User: My target is the ParB/Sulfiredoxin domain-containing protein from Desulfatirhabdium butyrativorans: MSVFDYFIPTERSRILPLSRIQPREAVDPVRLERALEKMALAKSGILPKRRPIQVSCNPSGNYRVIDGNTTYYALVQLGEDAGVVEVVGE

My starting nanobody, numbered sequentially rather than by an antibody scheme, is: QVQLQESGGGLVQPGGSLRLSCTASESMFNLVLVGWYRQISGKERELVARITRSGKFIDYSDSVKGRFTITRDNTKNTVYLQMNSLKRGDTAVYYCNAPDTSGRPPSKIWGQGTQVTVSS

The two are predicted to dock like this:
């Protein structure tokens, strides 16, 4: 299983366990469904793959989502254990 | 808290069919991607099929493509798995699953499972 099925990594990207990432907010089910559809199309090559999720490191050493909250929830629904992120401010 | 209940398991001969049902205790609106998983004895739980609320995204494992069909009836808060051409290798406990997106972090909702046994 490869997290790169859904993402194009960047030079600054890292792979983090989703358990280390805190979502910013609850997700709208309609937006989540659209994200799942786009991710499936990206995996099949019809749409571009997703950019890394933007996160910040909090004082506890875990991470909080800055951008890509819906993508985080889509990964959870797909049963992924990790995501491709960029840590902002590092 | 939404609860999921599976039904429809049983004993069937190879080549036979079964239809599993997964019923939610309340509206499935927030259960965006609902799926069937199975645990074959001695193995890890594996994806069988999953479907979005609209039905526009459907995903099958390679081992069941062409034999199993997942459908979803949101008016009945139920997801179905039609299993045709069953093989002995399909013997497993089948679980219904949906991530609950109302929480932070999100949680996963599992049913209690239903046994499917394919044996002659």
């Amino acid at each position: 299983m490869s997290v790169f099925d859904y993402f194009i990594p960047t030079e600054r990207s890292r792979i983090l366990p989703l358990s280390r990432i805190q979502p910013r907010e609850a997700v709208d089910p309609v937006r989540l469904e659209r994200a799942l559809e786009k991710m499936a199309l990206a995996k099949s090559g019809i749409l571009p793959k997703r950019r890394p999720i933007q996160v910040s490191c909090n004082p506890s050493g875990n991470y909080r989502v800055i951008d890509g909250n819906t993508t985080y929830y889509a990964l959870v629904q797909l049963g992924e254990d990790a995501g491709v992120v960029e840590v902002v401010g590092e | 808290q939404v609860q999921l209940q599976e039904s429809g398991g049983g004993l069937v001969q190879p080549g036979g069919s079964l239809r599993l049902s997964c019923t939610a205790s309340e509206s499935m609106f927030n259960l965006v991607l609902v799926g069937w998983y199975r645990q074959i004895s001695g193995k890890e739980r594996e994806l069988v099929a999953r479907i979005t609320r609209s039905g526009k995204f459907i995903d099958y494992s390679d081992s069941v493509k062409g034999r199993f069909t997942i459908t979803r009836d949101n008016t009945k808060n139920t997801v179905y798995l039609q299993m045709n051409s069953l093989k002995r290798g399909d013997t497993a406990v089948y679980y219904c699953n949906a991530p609950d997106t109302s929480g932070r972090p999100p949680s996963k909702i599992w049913g209690q499972g239903t046994q499917v046994t394919v044996s002659s």

How does it sit?

Expert: Every structure and binding outcome here is computed, not measured. In the binder's CDR1, F29 and V32 rest against target P29, while L33 hydrogen-bonds through backbone to target Q77. CDR2 gathers around E33 on a target helix, and CDR3 reaches across target Y73 to the loop around target P23.

User: If the S54Y+G103I variant were made, would it be predicted to lose grip?

Expert: Yes, its predicted grip loosens. Binder S54 makes side-chain and backbone hydrogen bonds to target E33, which tyrosine only grazes. Binder I103 finds no lasting partner. The lost bonds are the likelier cause, though the changes are not separated.

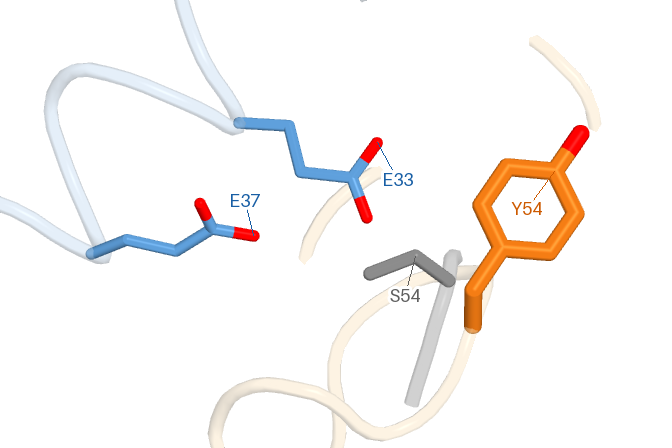
S54Y beside target E33 and E37, with the old side chain gray, the new one orange and target residues blue. Throughout, dashed lines are the polar contacts of just the one model drawn; the text counts only contacts that most of the models share.

User: What happens to predicted affinity when L33P+R104K is introduced?

Expert: Predicted affinity falls sharply, and no reliable pose emerges. Binder L33 lies against target L36, Q77 and L78, while binder R104 bonds to the backbone of target P23 and R24. Proline lacks an amide hydrogen and might break the backbone bond to target Q77, but either change could contribute.

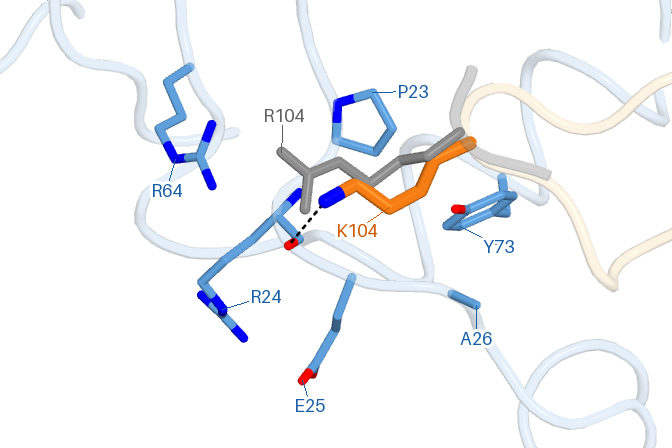
R104K near target P23, R24 and E25.

User: Is it true, as my colleague thinks, that V32H is predicted to bind more poorly than the incumbent?

Expert: Yes, modelled binding is far weaker, with no dependable placement. Binder V32 nestles among target P29, L32 and E33, where a larger, more polar ring probably cannot fit.

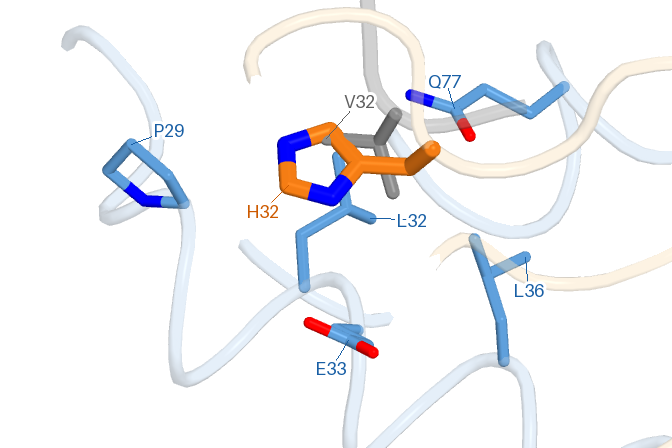
V32H among target P29, L32 and E33.

User: What happens to modelled binding if we go with R50E+G103H?

Expert: It is predicted to get much weaker, and the pose becomes uncertain. Binder R50 donates a hydrogen bond to the backbone of target L78, which glutamate cannot do. Histidine also adds bulk where binder G103 skims target Y73, so the blame may be shared.

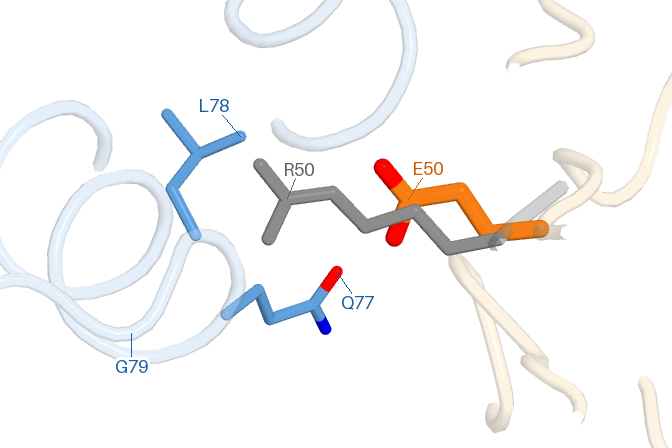
R50E beside target Q77, L78 and G79.

User: Say whether R104K alone raises predicted binding.

Expert: It doesn't; predicted binding is about flat, so the starting design remains the incumbent. Lysine, also long and positive, keeps the bonds to the backbone of target P23 and R24. This points to L33P as the main problem in the second round.

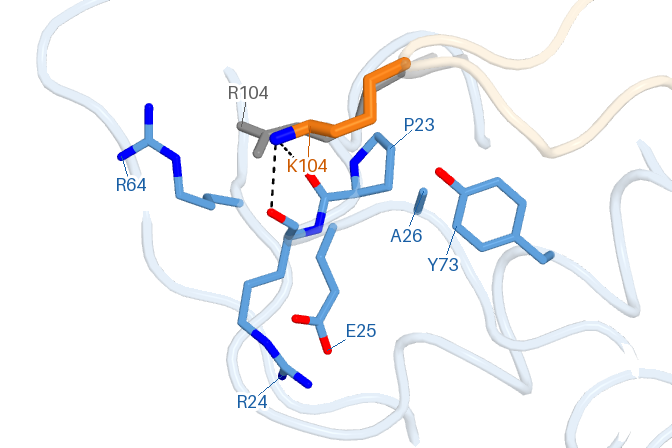
R104K against target P23, R24 and E25.

User: Up, down, or flat: how does R53Y+P99L affect computed binding?

Expert: Down, by prediction. The pair removes binder R53's salt bridge with target E33 and replaces the proline resting on target Q77. Without a trustworthy pose, the contacts cannot show which matters.

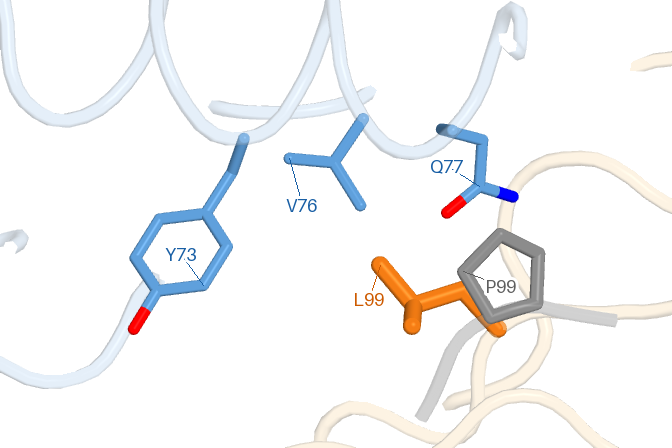
P99L near target Y73, V76 and Q77.

User: Would a P99V+T101I variant be expected to lose grip?

Expert: No, its predicted grip tightens, and it becomes the incumbent. Binder V99 still touches target Q77 and adds a backbone hydrogen bond to it, plausibly because replacing proline frees an amide. Binder I101 keeps threonine's contacts with target V27 and Y73 and also reaches target P29 and L32, a nonpolar patch suited to isoleucine. Both changes may help.

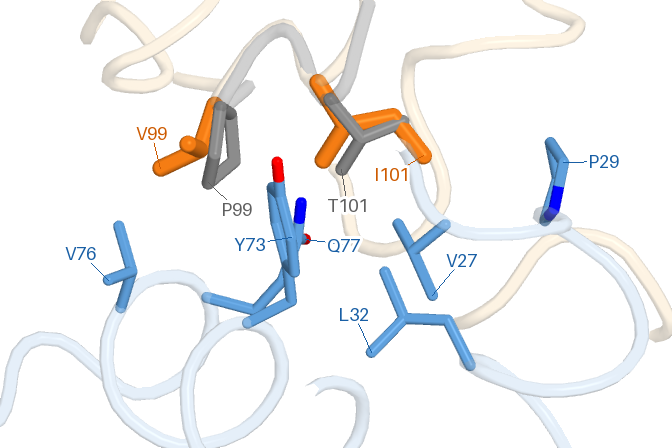
P99V+T101I with target V27, P29, L32, Y73 and Q77.

User: What happens to computed affinity when R53Y+K56T is introduced?

Expert: Computed affinity rises, and both changes join the incumbent. Binder Y53 gives up the salt bridge to target E33, but binder T56 trades lysine's contact with target E37 for side-chain and backbone hydrogen bonds to target E33. Binder G55 adds another backbone bond there, and binder T52 meets target L36. This network seems to outweigh the lost charge pair. Since R53Y is tolerated here, P99L looks more suspect in the sixth round.

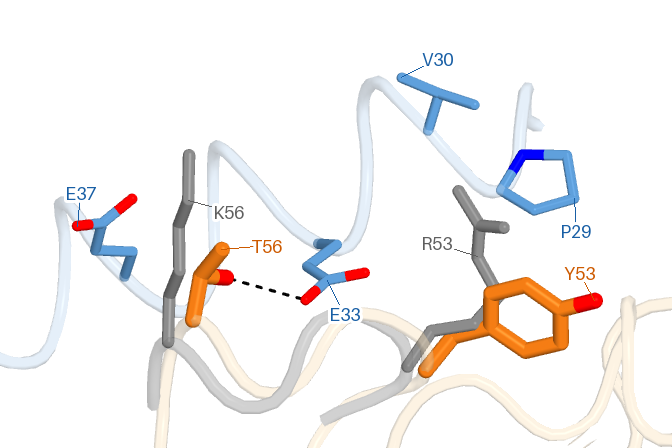
R53Y+K56T around target E33 and E37.

User: My colleague expects L33R+R104D to bind more poorly than the incumbent. What is your opinion?

Expert: The prediction agrees, by a wide margin, and gives no settled pose. Arginine puts a charge where binder L33 lies against target Q77, while aspartate cannot donate binder R104's bond to the backbone of target R24 and may repel target E25. Either could be responsible.

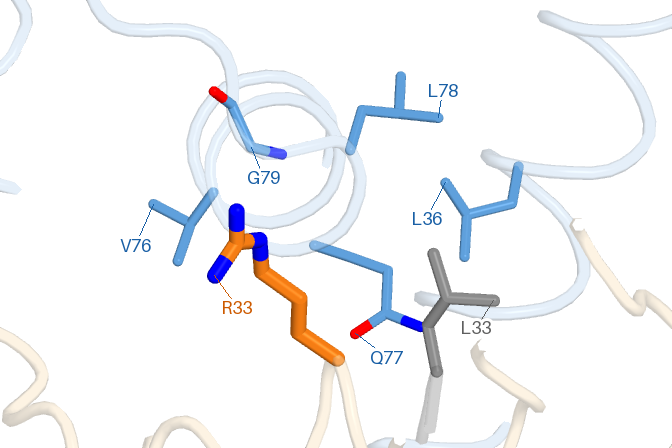
L33R among target L36, Q77 and L78.

User: What happens to predicted binding if we go with T56R+I101L?

Expert: Predicted binding gets weaker. Binder R56 gains a salt bridge with target E37, but the bonds from binder positions 56 and 55 to target E33 disappear. Binder L101 keeps target V27 and L32 while losing P29 and Y73. The new charge pair apparently cannot cover these combined losses.

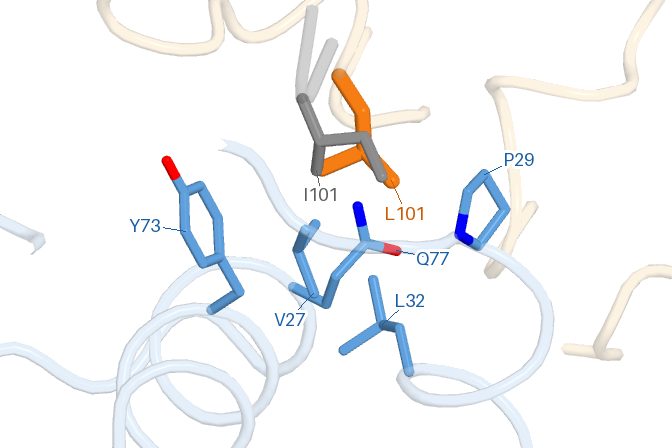
I101L facing target V27, P29, L32 and Y73.

User: Say whether V99W+I101Y raises modelled binding.

Expert: It doesn't; it lowers modelled binding greatly. Binder W99 touches target V76 and Q77, and binder Y101 hydrogen-bonds to target Q77 but leaves target P29. Backbone bonds vanish from binder positions 99 and 33 to target Q77, and from binder G55 to target E33. Such scattered losses suggest that the big rings push the nanobody out of register.

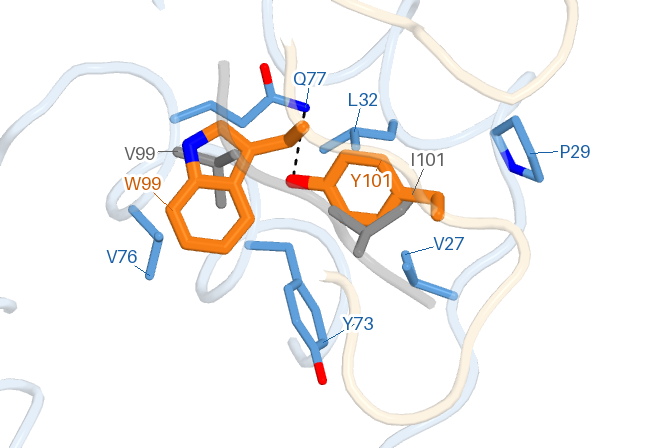
V99W+I101Y against target V27, Y73, V76 and Q77.

User: Up, down, or flat: how does Y53N+I101L affect predicted binding?

Expert: Down, the prediction says. Binder position 53 only brushes the target with either residue, whereas binder L101 again loses target P29 and Y73. Leucine is not isolated in either round, but the repetition suggests that isoleucine's branching fits this patch better.

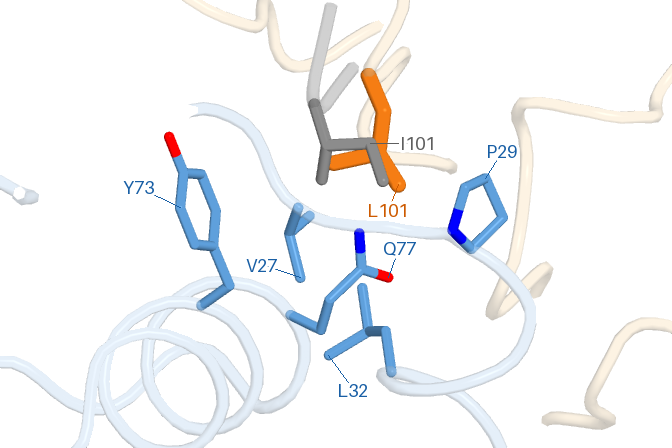
I101L beside target V27, P29, L32 and Y73.

User: If F29Y were made, would the modelled grip loosen?

Expert: Yes, the modelled grip loosens. Both rings lie on target P29, so the contacts do not explain it. The added hydroxyl may be costly to pull out of water.

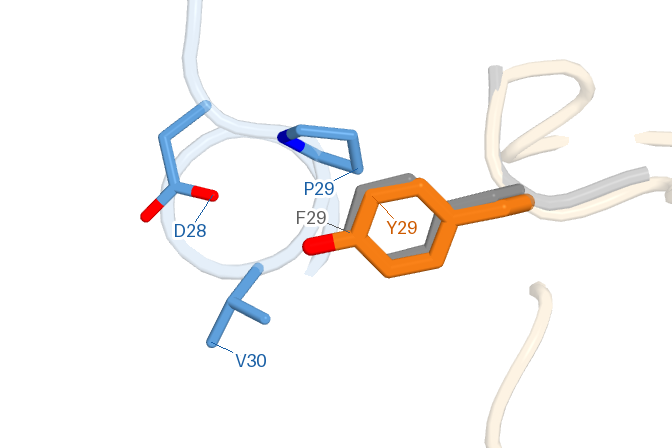
F29Y next to target D28, P29 and V30.

User: What happens to expected affinity when R104V is introduced?

Expert: Expected affinity rises, making this the incumbent. Binder R104 touches target P23 and E25 and bonds to the backbone of target R24. Valine drops that bond and sits against target P23 and A26, while binder P106 loses target V76. A compact nonpolar group may suit this loop at less cost than pinning down a flexible arginine or lysine.

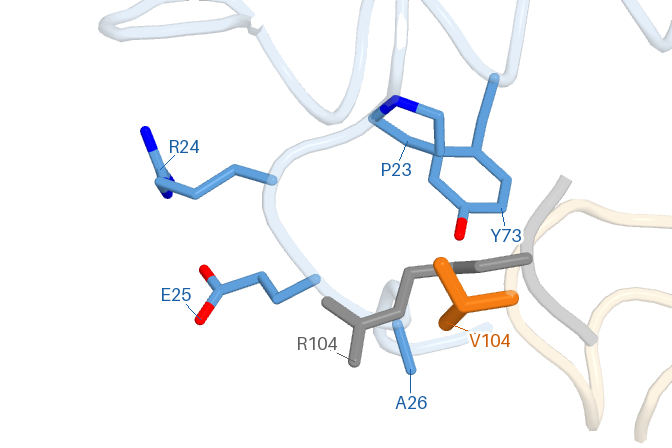
R104V along target P23, R24, E25 and A26.

User: Is my colleague right to expect poorer binding from T52K+Y53F than from the incumbent?

Expert: Yes, predicted binding is far poorer, with no convincing pose. Binder T52 hydrogen-bonds to target E33 and touches target L36, so lysine may be too long despite its complementary charge. Y53F looks milder, since that side chain hardly meets the target, but it is not tested alone.

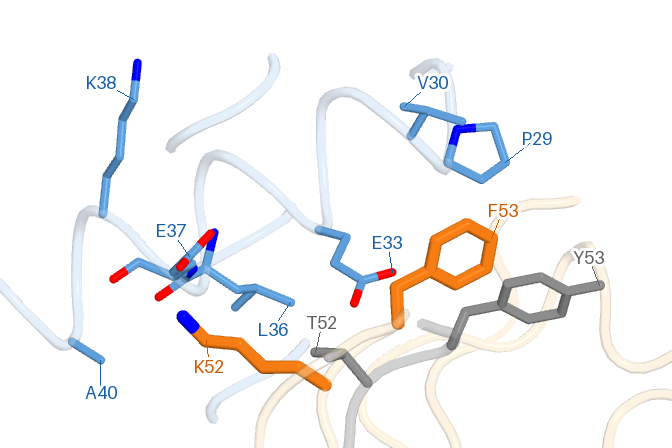
T52K+Y53F laid onto the earlier design's pose, near target E33, L36 and E37.

User: What happens to computed binding if we go with I101R+V104A?

Expert: Computed binding gets much weaker, and the placement is unresolved. Arginine brings charge to binder I101's nonpolar seat among target V27, P29, L32 and Y73, and alanine offers target P23 and A26 less surface. Both may hurt.

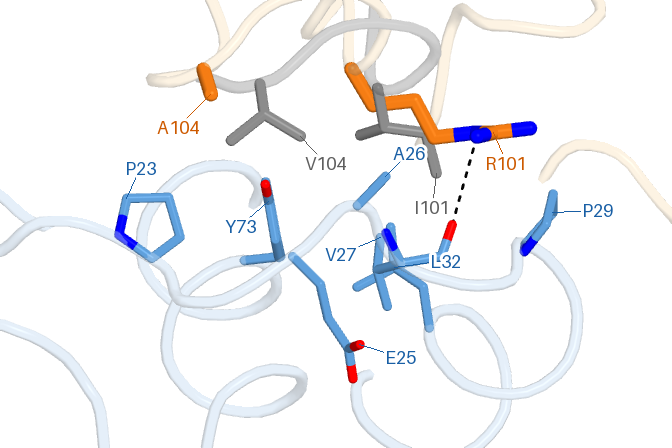
I101R+V104A with target P23, A26, V27, P29, L32 and Y73.

User: Which design comes out best overall?

Expert: The one carrying R53Y+K56T+P99V+T101I+R104V, which has a confidently modelled interface and is predicted to bind far better than the start: QVQLQESGGGLVQPGGSLRLSCTASESMFNLVLVGWYRQISGKERELVARITYSGTFIDYSDSVKGRFTITRDNTKNTVYLQMNSLKRGDTAVYYCNAVDISGVPPSKIWGQGTQVTVSS

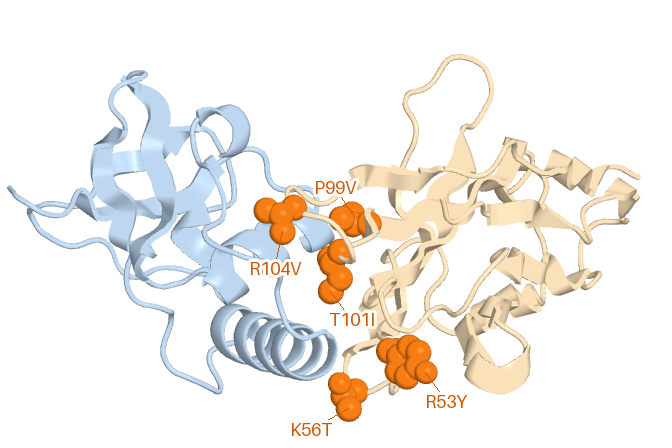
The whole final complex, with the target pale blue, the binder pale orange and side chains that differ from the start as orange spheres.

User: What does this target want from a binder?

Expert: The predictions favor small hydrogen-bonding residues around target E33: binder T52, S54 and T56, plus the backbone of G55. They favor backbone bonds to target Q77 from binder L33 and V99, with binder R50 donating to the backbone of target L78. Elsewhere they prefer closely fitted nonpolar side chains: binder F29 and V32 on target P29, binder I101 across target V27, P29, L32 and Y73, and binder V104 on target P23 and A26.

On the binder, they disfavor histidine at 32 and tyrosine at 29. With less certainty, because the changes come in pairs, they also disfavor proline at 33, charge at 33 or 101, acids at 50 or 104, long or bulky residues at 52, 54 and 56, and leucine or large rings at 99 and 101.